# Refining an antibody Fv against a PemK/MazF family toxin

The starting design is an antibody Fv directed at a PemK/MazF family toxin from a type II toxin-antitoxin system of Betaproteobacteria. All structures here are models, and the effects on binding are estimates that no experiment has tested.

Target: MYEAGSIVLIPFPFSDLSSSKRRPVLMLTTADARNDFIAMPLTSKPQPSPSLALTAGPLPEGGHLPLASWIKTDTAFSLSTTQVIKTLGRISEENRIYCVQQFCRYLRQGR

Starting design: VH: QVQLQESGPGLVKPSETLSLTCSISGVPVGEDIWSWIRQSPGKGLEWIGYIDDRLRTNYNPSLKSRLTISVDTSKNQFSLKITSVTAADTAVYYCASNLGYDYALLLYWGQGTPVTVSS VL: EIVLTQSPATLSVSPGGRASLSCRASQSIDDDLSWYQQKPGQAPRLVIYGASRRYTDISPRFSGSRSGTDFNLTISRMQSGDFAVYFCQQGYNDVFTFGQGTKLEIK

Backbone model:
Amino acid sequence: MYEAGSIVLIPFPFSDLSSSKRRPVLMLTTADARNDFIAMPLTSKPQPSPSLALTAGPLPEGGHLPLASWIKTDTAFSLSTTQVIKTLGRISEENRIYCVQQFCRYLRQGR
Amino acid sequence: QVQLQESGPGLVKPSETLSLTCSISGVPVGEDIWSWIRQSPGKGLEWIGYIDDRLRTNYNPSLKSRLTISVDTSKNQFSLKITSVTAADTAVYYCASNLGYDYALLLYWGQGTPVTVSS
Amino acid sequence: EIVLTQSPATLSVSPGGRASLSCRASQSIDDDLSWYQQKPGQAPRLVIYGASRRYTDISPRFSGSRSGTDFNLTISRMQSGDFAVYFCQQGYNDVFTFGQGTKLEIK
């Protein structure tokens, strides 16, 4: 079961199923009836605002983040649960809502 | 916590097949990407290859023709076979986990197992 | 094949001193360079990744830097546990290679 706030691994680049590279994404939503969810990408490269920094180690709602990471809160896209390789853990509901608010602020600015 | 442990015979005769197994605990073997690496005094650390979560392999081109890496999900293990071994294959063999997001790195390592190729 | 050339092969440093280790890539790998520490009888352990990022619980005495294809690892205020062999590693093109190592020993 994939819950909102989960950090999951997907193939990277997303469209290249032959690639062995993987990237974590934050699930902003749970999966809908078609198994689609809205996600934000994570990167291990430091990011300027808008972003949310996550330290390596235990995650608030279970699991473990192996590397210090940044959620890019200016980027959202749709994915299918069929592309999820595994779940790493889950962030707090407070931080999930923060990410949503940062994305909405970014969109209102139009930049 | 992910833990890896290598096992296999420590002595292999020339021209025969070297077979090693890495036991995985803490995660299902089918959910990650796993590498074999070896270390010898003459060549230092040498990456052998990996197998990914879709059972696809990528091998070091210099060794590719002699290599097989495979997974056994029922035992939560992955394995290495090298055919037609010579003294040049004498090394300490490590298994390792690949997970670095934007970076190609080897995060979790087994303790290593020495293998000698000798008559 | 991307070749990583480490120098020096051996570096002698007094306890409390400073060590500087070099790794040069034969072509661009961006910042995708990792450093590992290996003590006798042990597997390598990740110290630095992304050229300059310390892995979890690595002392800030360890510092990594990059200038083009030249990478450096600096260890300040050397402690007994820092004397080991250090390797750089890349896998930029999905083929992993290691430097030949720098042995850091007590002067």

Binder residues are marked HC (heavy chain) or LC (light chain) and numbered sequentially along each chain; unmarked residues belong to the target.

The heavy chain supplies most of the interface. Its aspartates meet a series of positive charges: HC Asp32 pairs with Lys86, HC Asp52 and HC Asp53 with Arg22, and HC Asp102 with Arg23. In CDR-H3, HC Tyr101 rests on a largely nonpolar patch around Pro24 and Pro66. The light chain leans against Pro46, Leu67 and Trp70. Each design below is made from, and compared with, the best so far, called the incumbent.

Design 1. The edits are tryptophan in place of HC Asp52, which forms a salt bridge with Arg22, and phenylalanine in place of HC Tyr108, which grazes His64 and Pro66. Predicted affinity falls sharply, and the starting design stays. No reliable pose emerges. The bulky indole may not fit beside Arg22, although either edit could be responsible.

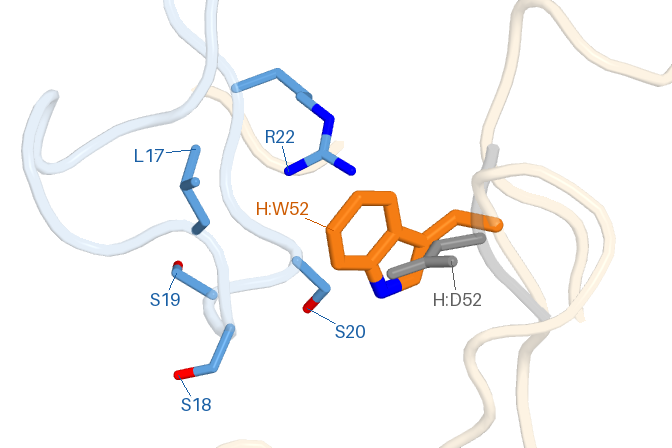
Tryptophan in place of HC Asp52 is overlaid on the earlier pose near Ser20 and Arg22, with the old side chain gray, the new one orange and target residues blue. These views use one predicted model apiece and draw its polar contacts as dashes; the text goes by what most predictions agree on, which may be fewer bonds.

Design 2. Tryptophan goes in place of HC Tyr101, which lies against Pro24, Ser44, Pro66 and Leu67. Predicted affinity rises, and this becomes the incumbent. The larger ring contacts Leu9, Arg22, Pro24, Leu65, Pro66 and Leu88, while HC Gly100 gains a backbone hydrogen bond with Arg22. Fuller coverage of the nonpolar patch, or better seating of the loop, may explain the advantage over tyrosine.

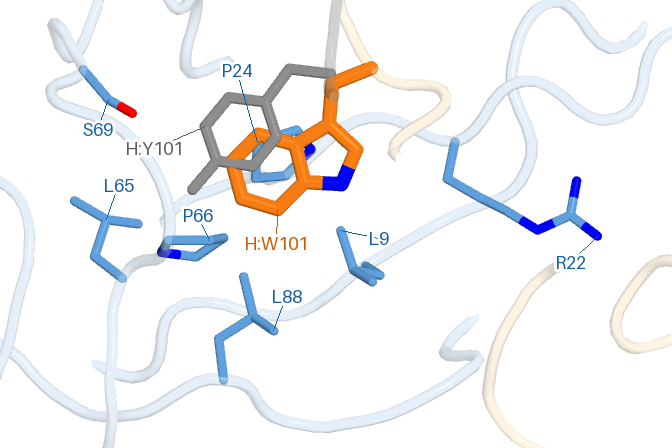
Tryptophan in place of HC Tyr101 is shown among Leu9, Arg22, Pro24, Pro66 and Leu88.

Design 3. This design has glutamate in place of HC Asp52, which in the incumbent hydrogen-bonds to Ser20. It is expected to be a weaker binder and is set aside. Glutamate forms a salt bridge with Arg22, but HC Ile33 loses its packing against Ser20 and HC Arg56 its bond to the Leu17 backbone. With charge unchanged, the extra length probably unsettles these neighbors.

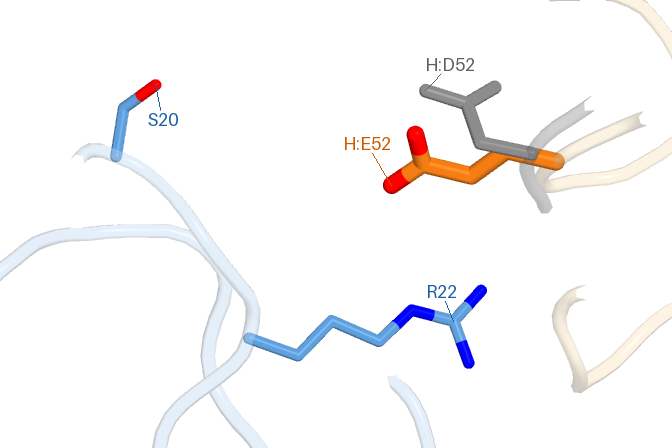
Glutamate in place of HC Asp52 appears beside Ser20 and Arg22.

Design 4. Leucine goes in place of HC Gly100, whose backbone bonds to Arg22, and lysine in place of HC Asp102, which hydrogen-bonds to Thr43 and Ser44. Predicted affinity decreases, so the incumbent stands. Leucine reaches Leu9 and Lys86, but lysine finds no lasting partner, and HC Asp32 loses its salt bridge. Reversing a charge near Arg23 and Lys45 is the likelier cost.

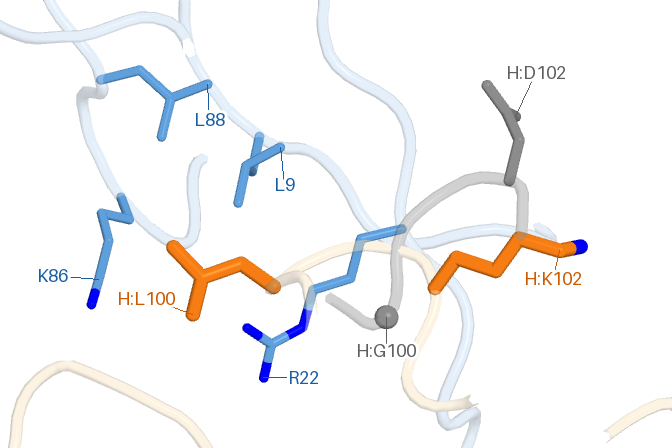
Leucine in place of HC Gly100 and lysine in place of HC Asp102 are shown with Leu9, Arg22 and Lys86, the old binder overlaid on the new pose.

Design 5. The edits are tryptophan in place of HC Gly100, the backbone partner of Arg22, and isoleucine in place of HC Leu107, which brushes Pro66. The predicted effect is strongly negative, and neither is kept. The binder cannot be placed with confidence. A second indole directly beside HC Trp101 may overcrowd the loop.

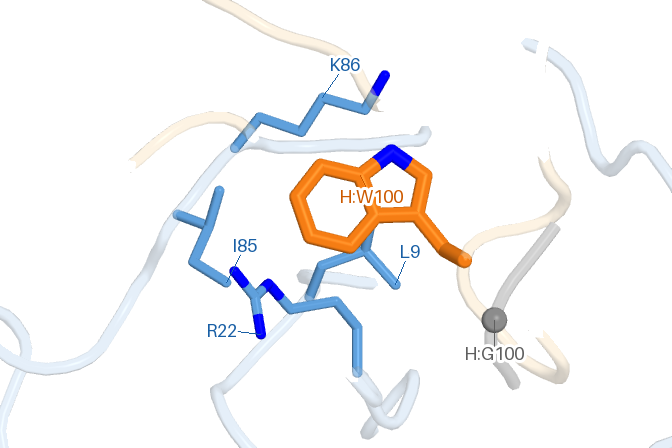
Tryptophan in place of HC Gly100 is overlaid on the earlier pose near Leu9, Arg22, Ile85 and Lys86.

Design 6. Phenylalanine goes in place of HC Ile33, which touches Ser20, and histidine in place of HC Tyr103, which lies along Ser44 and Lys45. The pair is predicted to diminish binding greatly and is dropped. With no dependable pose, the contacts cannot show which edit does the damage.

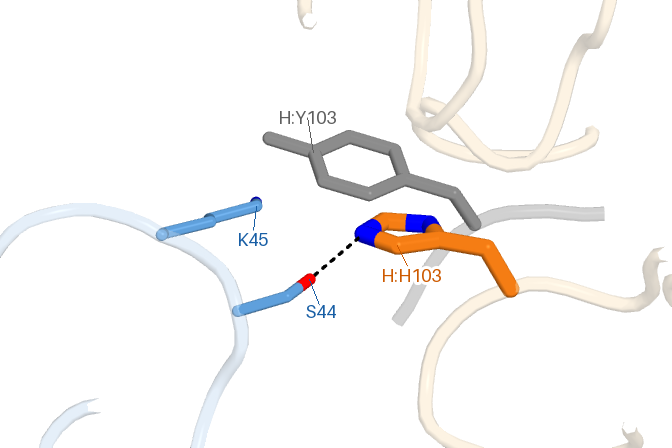
Histidine in place of HC Tyr103 is drawn with Ser44 and Lys45.

Design 7. This design puts leucine in place of HC Asp32 and glutamate in place of HC Asp53, the salt-bridge partners of Lys86 and Arg22 respectively. Predicted affinity falls, leaving the incumbent unchanged. Glutamate preserves the bridge to Arg22 and touches Ile85, whereas leucine only skims Lys86. Losing the charge pair with Lys86 is a plausible cause, although HC Tyr50 and HC Arg56 also lose hydrogen bonds.

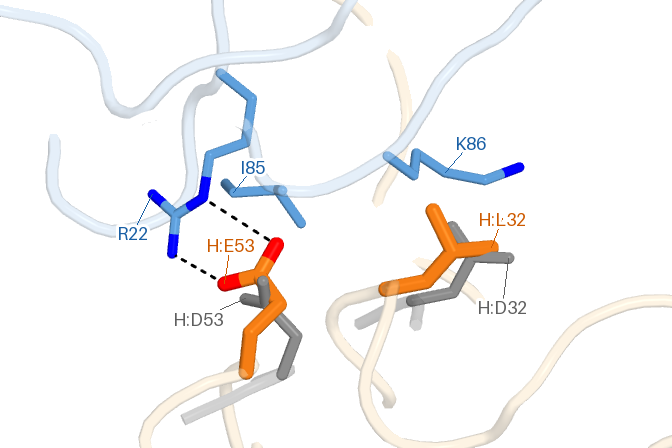
Leucine in place of HC Asp32 and glutamate in place of HC Asp53 appear with Arg22, Ile85 and Lys86.

Design 8. Glycine goes in place of HC Glu31, which rests on Lys86, and glutamine in place of LC Arg53, which rests on Pro46 and Trp70. Predicted affinity increases, and both edits enter the incumbent. Glycine hardly reaches the target, and glutamine keeps the Pro46 contact. The contacts do not explain the gain, though removing a positive charge near Lys45 may help.

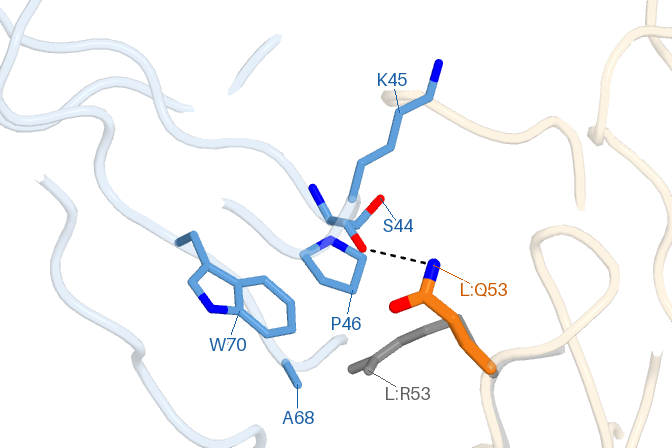
Glutamine in place of LC Arg53 is shown near Ser44, Lys45, Pro46 and Trp70.

Design 9. Glutamine goes in place of both HC Asp32, which pairs with Lys86, and LC Asp30, which has no stable target contact. The result is expected to be a much weaker binder and is discarded. Its pose is uncertain. As in design 7, the neutral replacement cannot form a salt bridge with Lys86, which suggests that this charge matters.

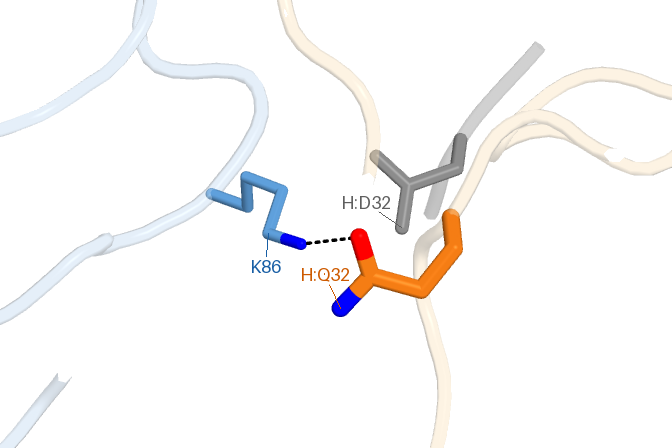
Glutamine in place of HC Asp32 is drawn beside Lys86.

Design 10. The edits are lysine in place of HC Arg56, which bonds to the backbone from Leu17 to Ser19, and glutamate in place of HC Trp101, which covers the nonpolar patch. Predicted affinity is about the same, and the incumbent stays. Lysine retains packing against Ser18 and glutamate against Pro24, while HC Asp52 settles against Ser20. Why so much lost contact costs so little is unclear, but it suggests that the tryptophan is not indispensable.

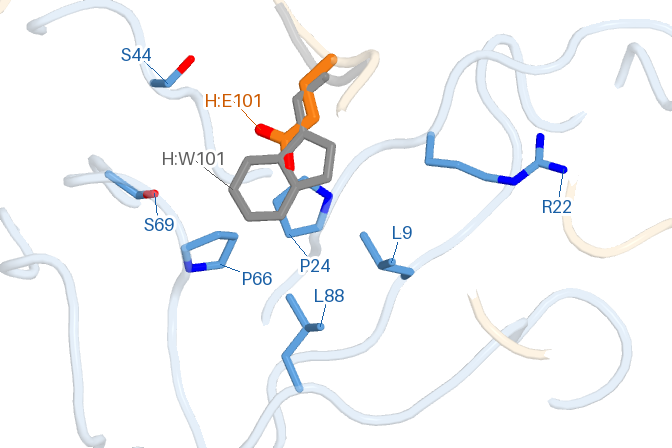
Glutamate in place of HC Trp101 appears among Leu9, Arg22, Pro24, Pro66 and Leu88.

Design 11. Glycine goes in place of HC Leu55, which has no regular target partner, and leucine in place of HC Gly100, which now only grazes Lys21 and Arg22. The pair is predicted to boost binding and is carried forward. Glycine stays out of contact, while HC Leu100 lies against Ser20 and makes a backbone hydrogen bond with Arg22. Leucine may steady the loop, though a contribution from HC Gly55 cannot be excluded. The result also points to the lysine as the liability in design 4.

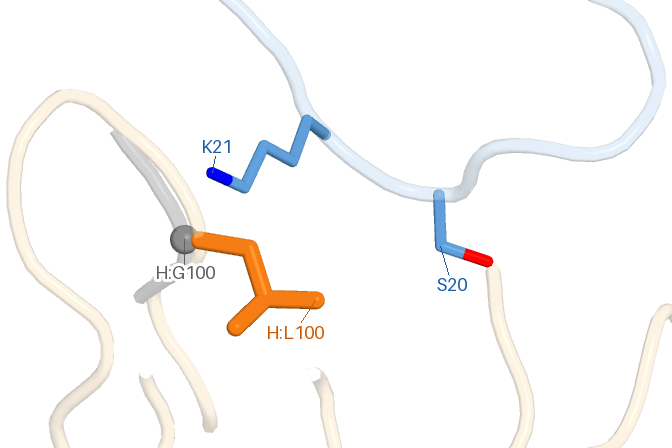
Leucine in place of HC Gly100 is shown with Ser20 and Lys21.

Design 12. This design has leucine in place of HC Tyr103, which lies along Ser44 and Lys45, and phenylalanine in place of HC Leu105, which brushes Leu67. Predicted affinity falls steeply, and both are dropped. Phenylalanine packs against Leu67, but leucine moves to Ser20 and Lys21. HC Leu100 leaves Ser20, HC Asp52 loses its salt bridge and HC Asp102 its bond to Thr43, suggesting a costly rearrangement of CDR-H3.

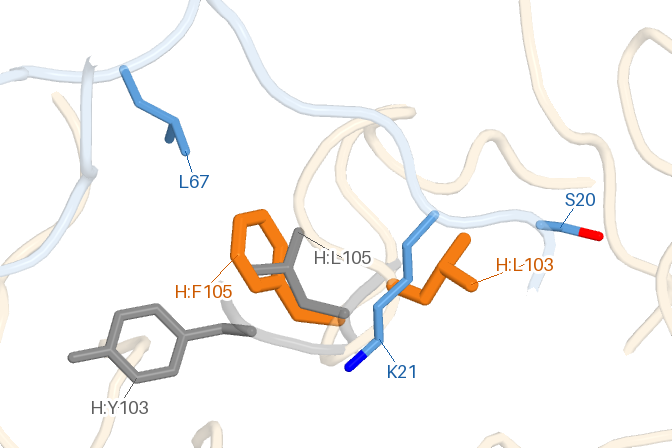
Leucine in place of HC Tyr103 and phenylalanine in place of HC Leu105 appear with Ser20, Lys21 and Leu67, the old binder overlaid on the new pose.

Design 13. Tyrosine goes in place of HC Gly31, which skims Leu9 and Lys86, and leucine in place of HC Arg56, which contacts Leu17 and Ser18. The predicted effect is roughly neutral, so neither is adopted. Tyrosine rests on Lys86, and leucine loses touch with the target. HC Arg54 now bonds to the backbone of Leu17 and Ser19, probably compensating for the missing arginine.

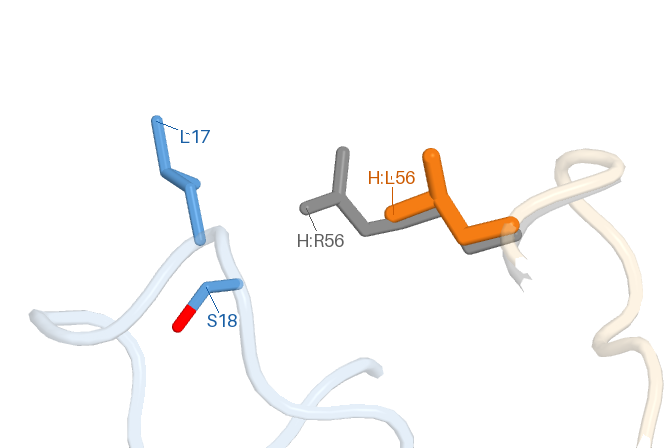
Leucine in place of HC Arg56 is drawn with Leu17 and Ser18.

Design 14. The edits are asparagine in place of HC Asp102, which pairs with Arg23 and bonds to Thr43 and Ser44, and leucine in place of HC Tyr103, which covers Ser44 and Lys45. Predicted affinity decreases greatly, and the incumbent holds. Asparagine keeps none of those contacts, and leucine again turns to Ser20 as HC Leu100 leaves it. The resemblance to design 12 implicates the new leucine, so the lost charge cannot take all the blame.

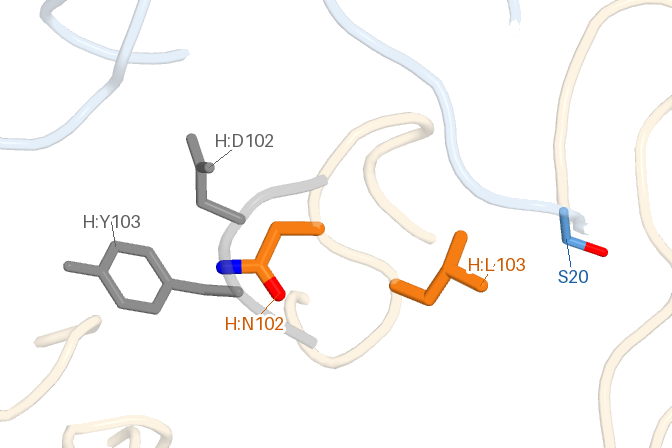
Asparagine in place of HC Asp102 and leucine in place of HC Tyr103 are shown with Ser20, the old binder overlaid on the new pose.

Design 15. Glycine goes in place of HC Asp52, which engages Ser20 and Arg22, and valine in place of HC Tyr103, which rests on Ser44 and Lys45. Predicted affinity barely changes, and the incumbent is retained. Glycine makes no lasting contact, valine grazes Ser44 and Leu67, and HC Trp101 gains Leu67. HC position 52 seems to tolerate shrinking better than growing. Valine, unlike leucine, does not move onto Ser20, which may spare the loop.

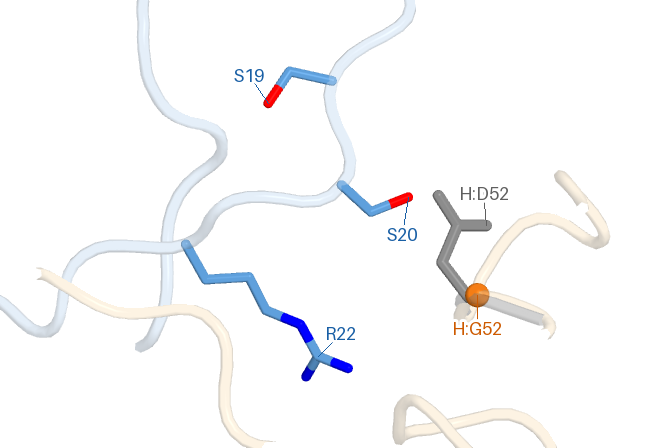
Glycine in place of HC Asp52 appears near Ser19, Ser20 and Arg22.

Design 16. The single edit is leucine in place of HC Tyr50, which lies against Ser20. Predicted affinity holds about level, and the edit is not kept. Leucine scarcely reaches Ser20, while HC Leu105 gains packing against Leu67. Either the ring contributes little or the new contact offsets its loss.

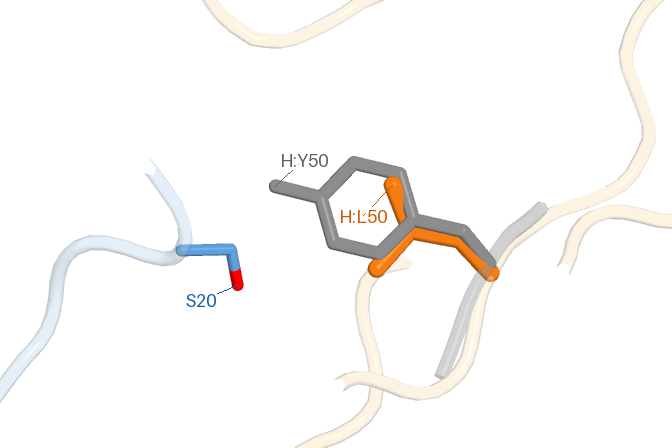
Leucine in place of HC Tyr50 is shown beside Ser20.

Design 17. Threonine goes in place of LC Asp31, which forms a salt bridge with Lys45, and phenylalanine in place of LC Tyr55, which touches Leu67. This is expected to be a far weaker binder and is set aside. Phenylalanine still meets Leu67, but threonine has no partner, and the pose shifts, costing heavy-chain contacts with Lys86 and Ser20. The lost bridge to Lys45 is the likelier cause, though the missing tyrosine hydroxyl may contribute.

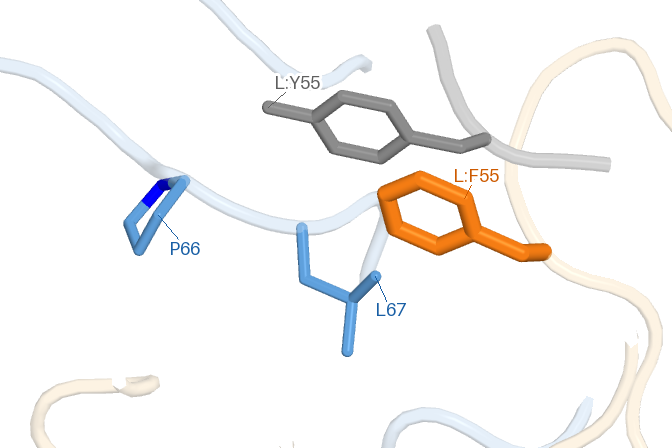
Phenylalanine in place of LC Tyr55 is drawn with Pro66 and Leu67.

The best overall is design 11, which carries HC Gly31, HC Gly55, HC Leu100, HC Trp101 and LC Gln53. Its interface is modeled with confidence, and it is expected to be a much stronger binder than the start.

Final design: VH: QVQLQESGPGLVKPSETLSLTCSISGVPVGGDIWSWIRQSPGKGLEWIGYIDDRGRTNYNPSLKSRLTISVDTSKNQFSLKITSVTAADTAVYYCASNLLWDYALLLYWGQGTPVTVSS VL: EIVLTQSPATLSVSPGGRASLSCRASQSIDDDLSWYQQKPGQAPRLVIYGASQRYTDISPRFSGSRSGTDFNLTISRMQSGDFAVYFCQQGYNDVFTFGQGTKLEIK

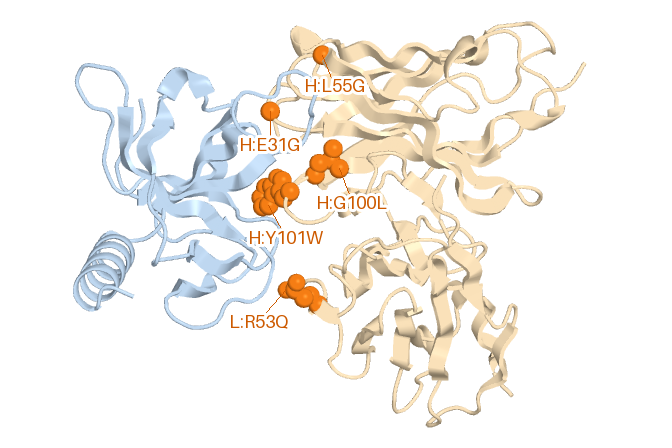
The final complex is shown with the target pale blue, the binder pale orange and the side chains that differ from the start as orange spheres.

The predictions favor a binder that meets this target's positive charges with carboxylates: HC Asp32 at Lys86, HC Asp53 at Arg22, HC Asp102 at Arg23 and LC Asp31 at Lys45. Every design that removes the charge of HC Asp32, HC Asp102 or LC Asp31 fares worse, although each carries a second edit. In CDR-H3, the predictions favor leucine at HC position 100, with its backbone bonded to Arg22, and tryptophan over tyrosine at HC position 101, though glutamate there is tolerated in one pairing. Neutral LC Gln53 suits the area around Pro46, with the credit shared with HC Gly31. HC positions 50 and 56 appear forgiving.

The choices to avoid, by the same predictions, are a side chain larger than aspartate at HC position 52 and, less certainly, tryptophan at HC position 100 and leucine or histidine at HC position 103, where tyrosine remains the safer choice.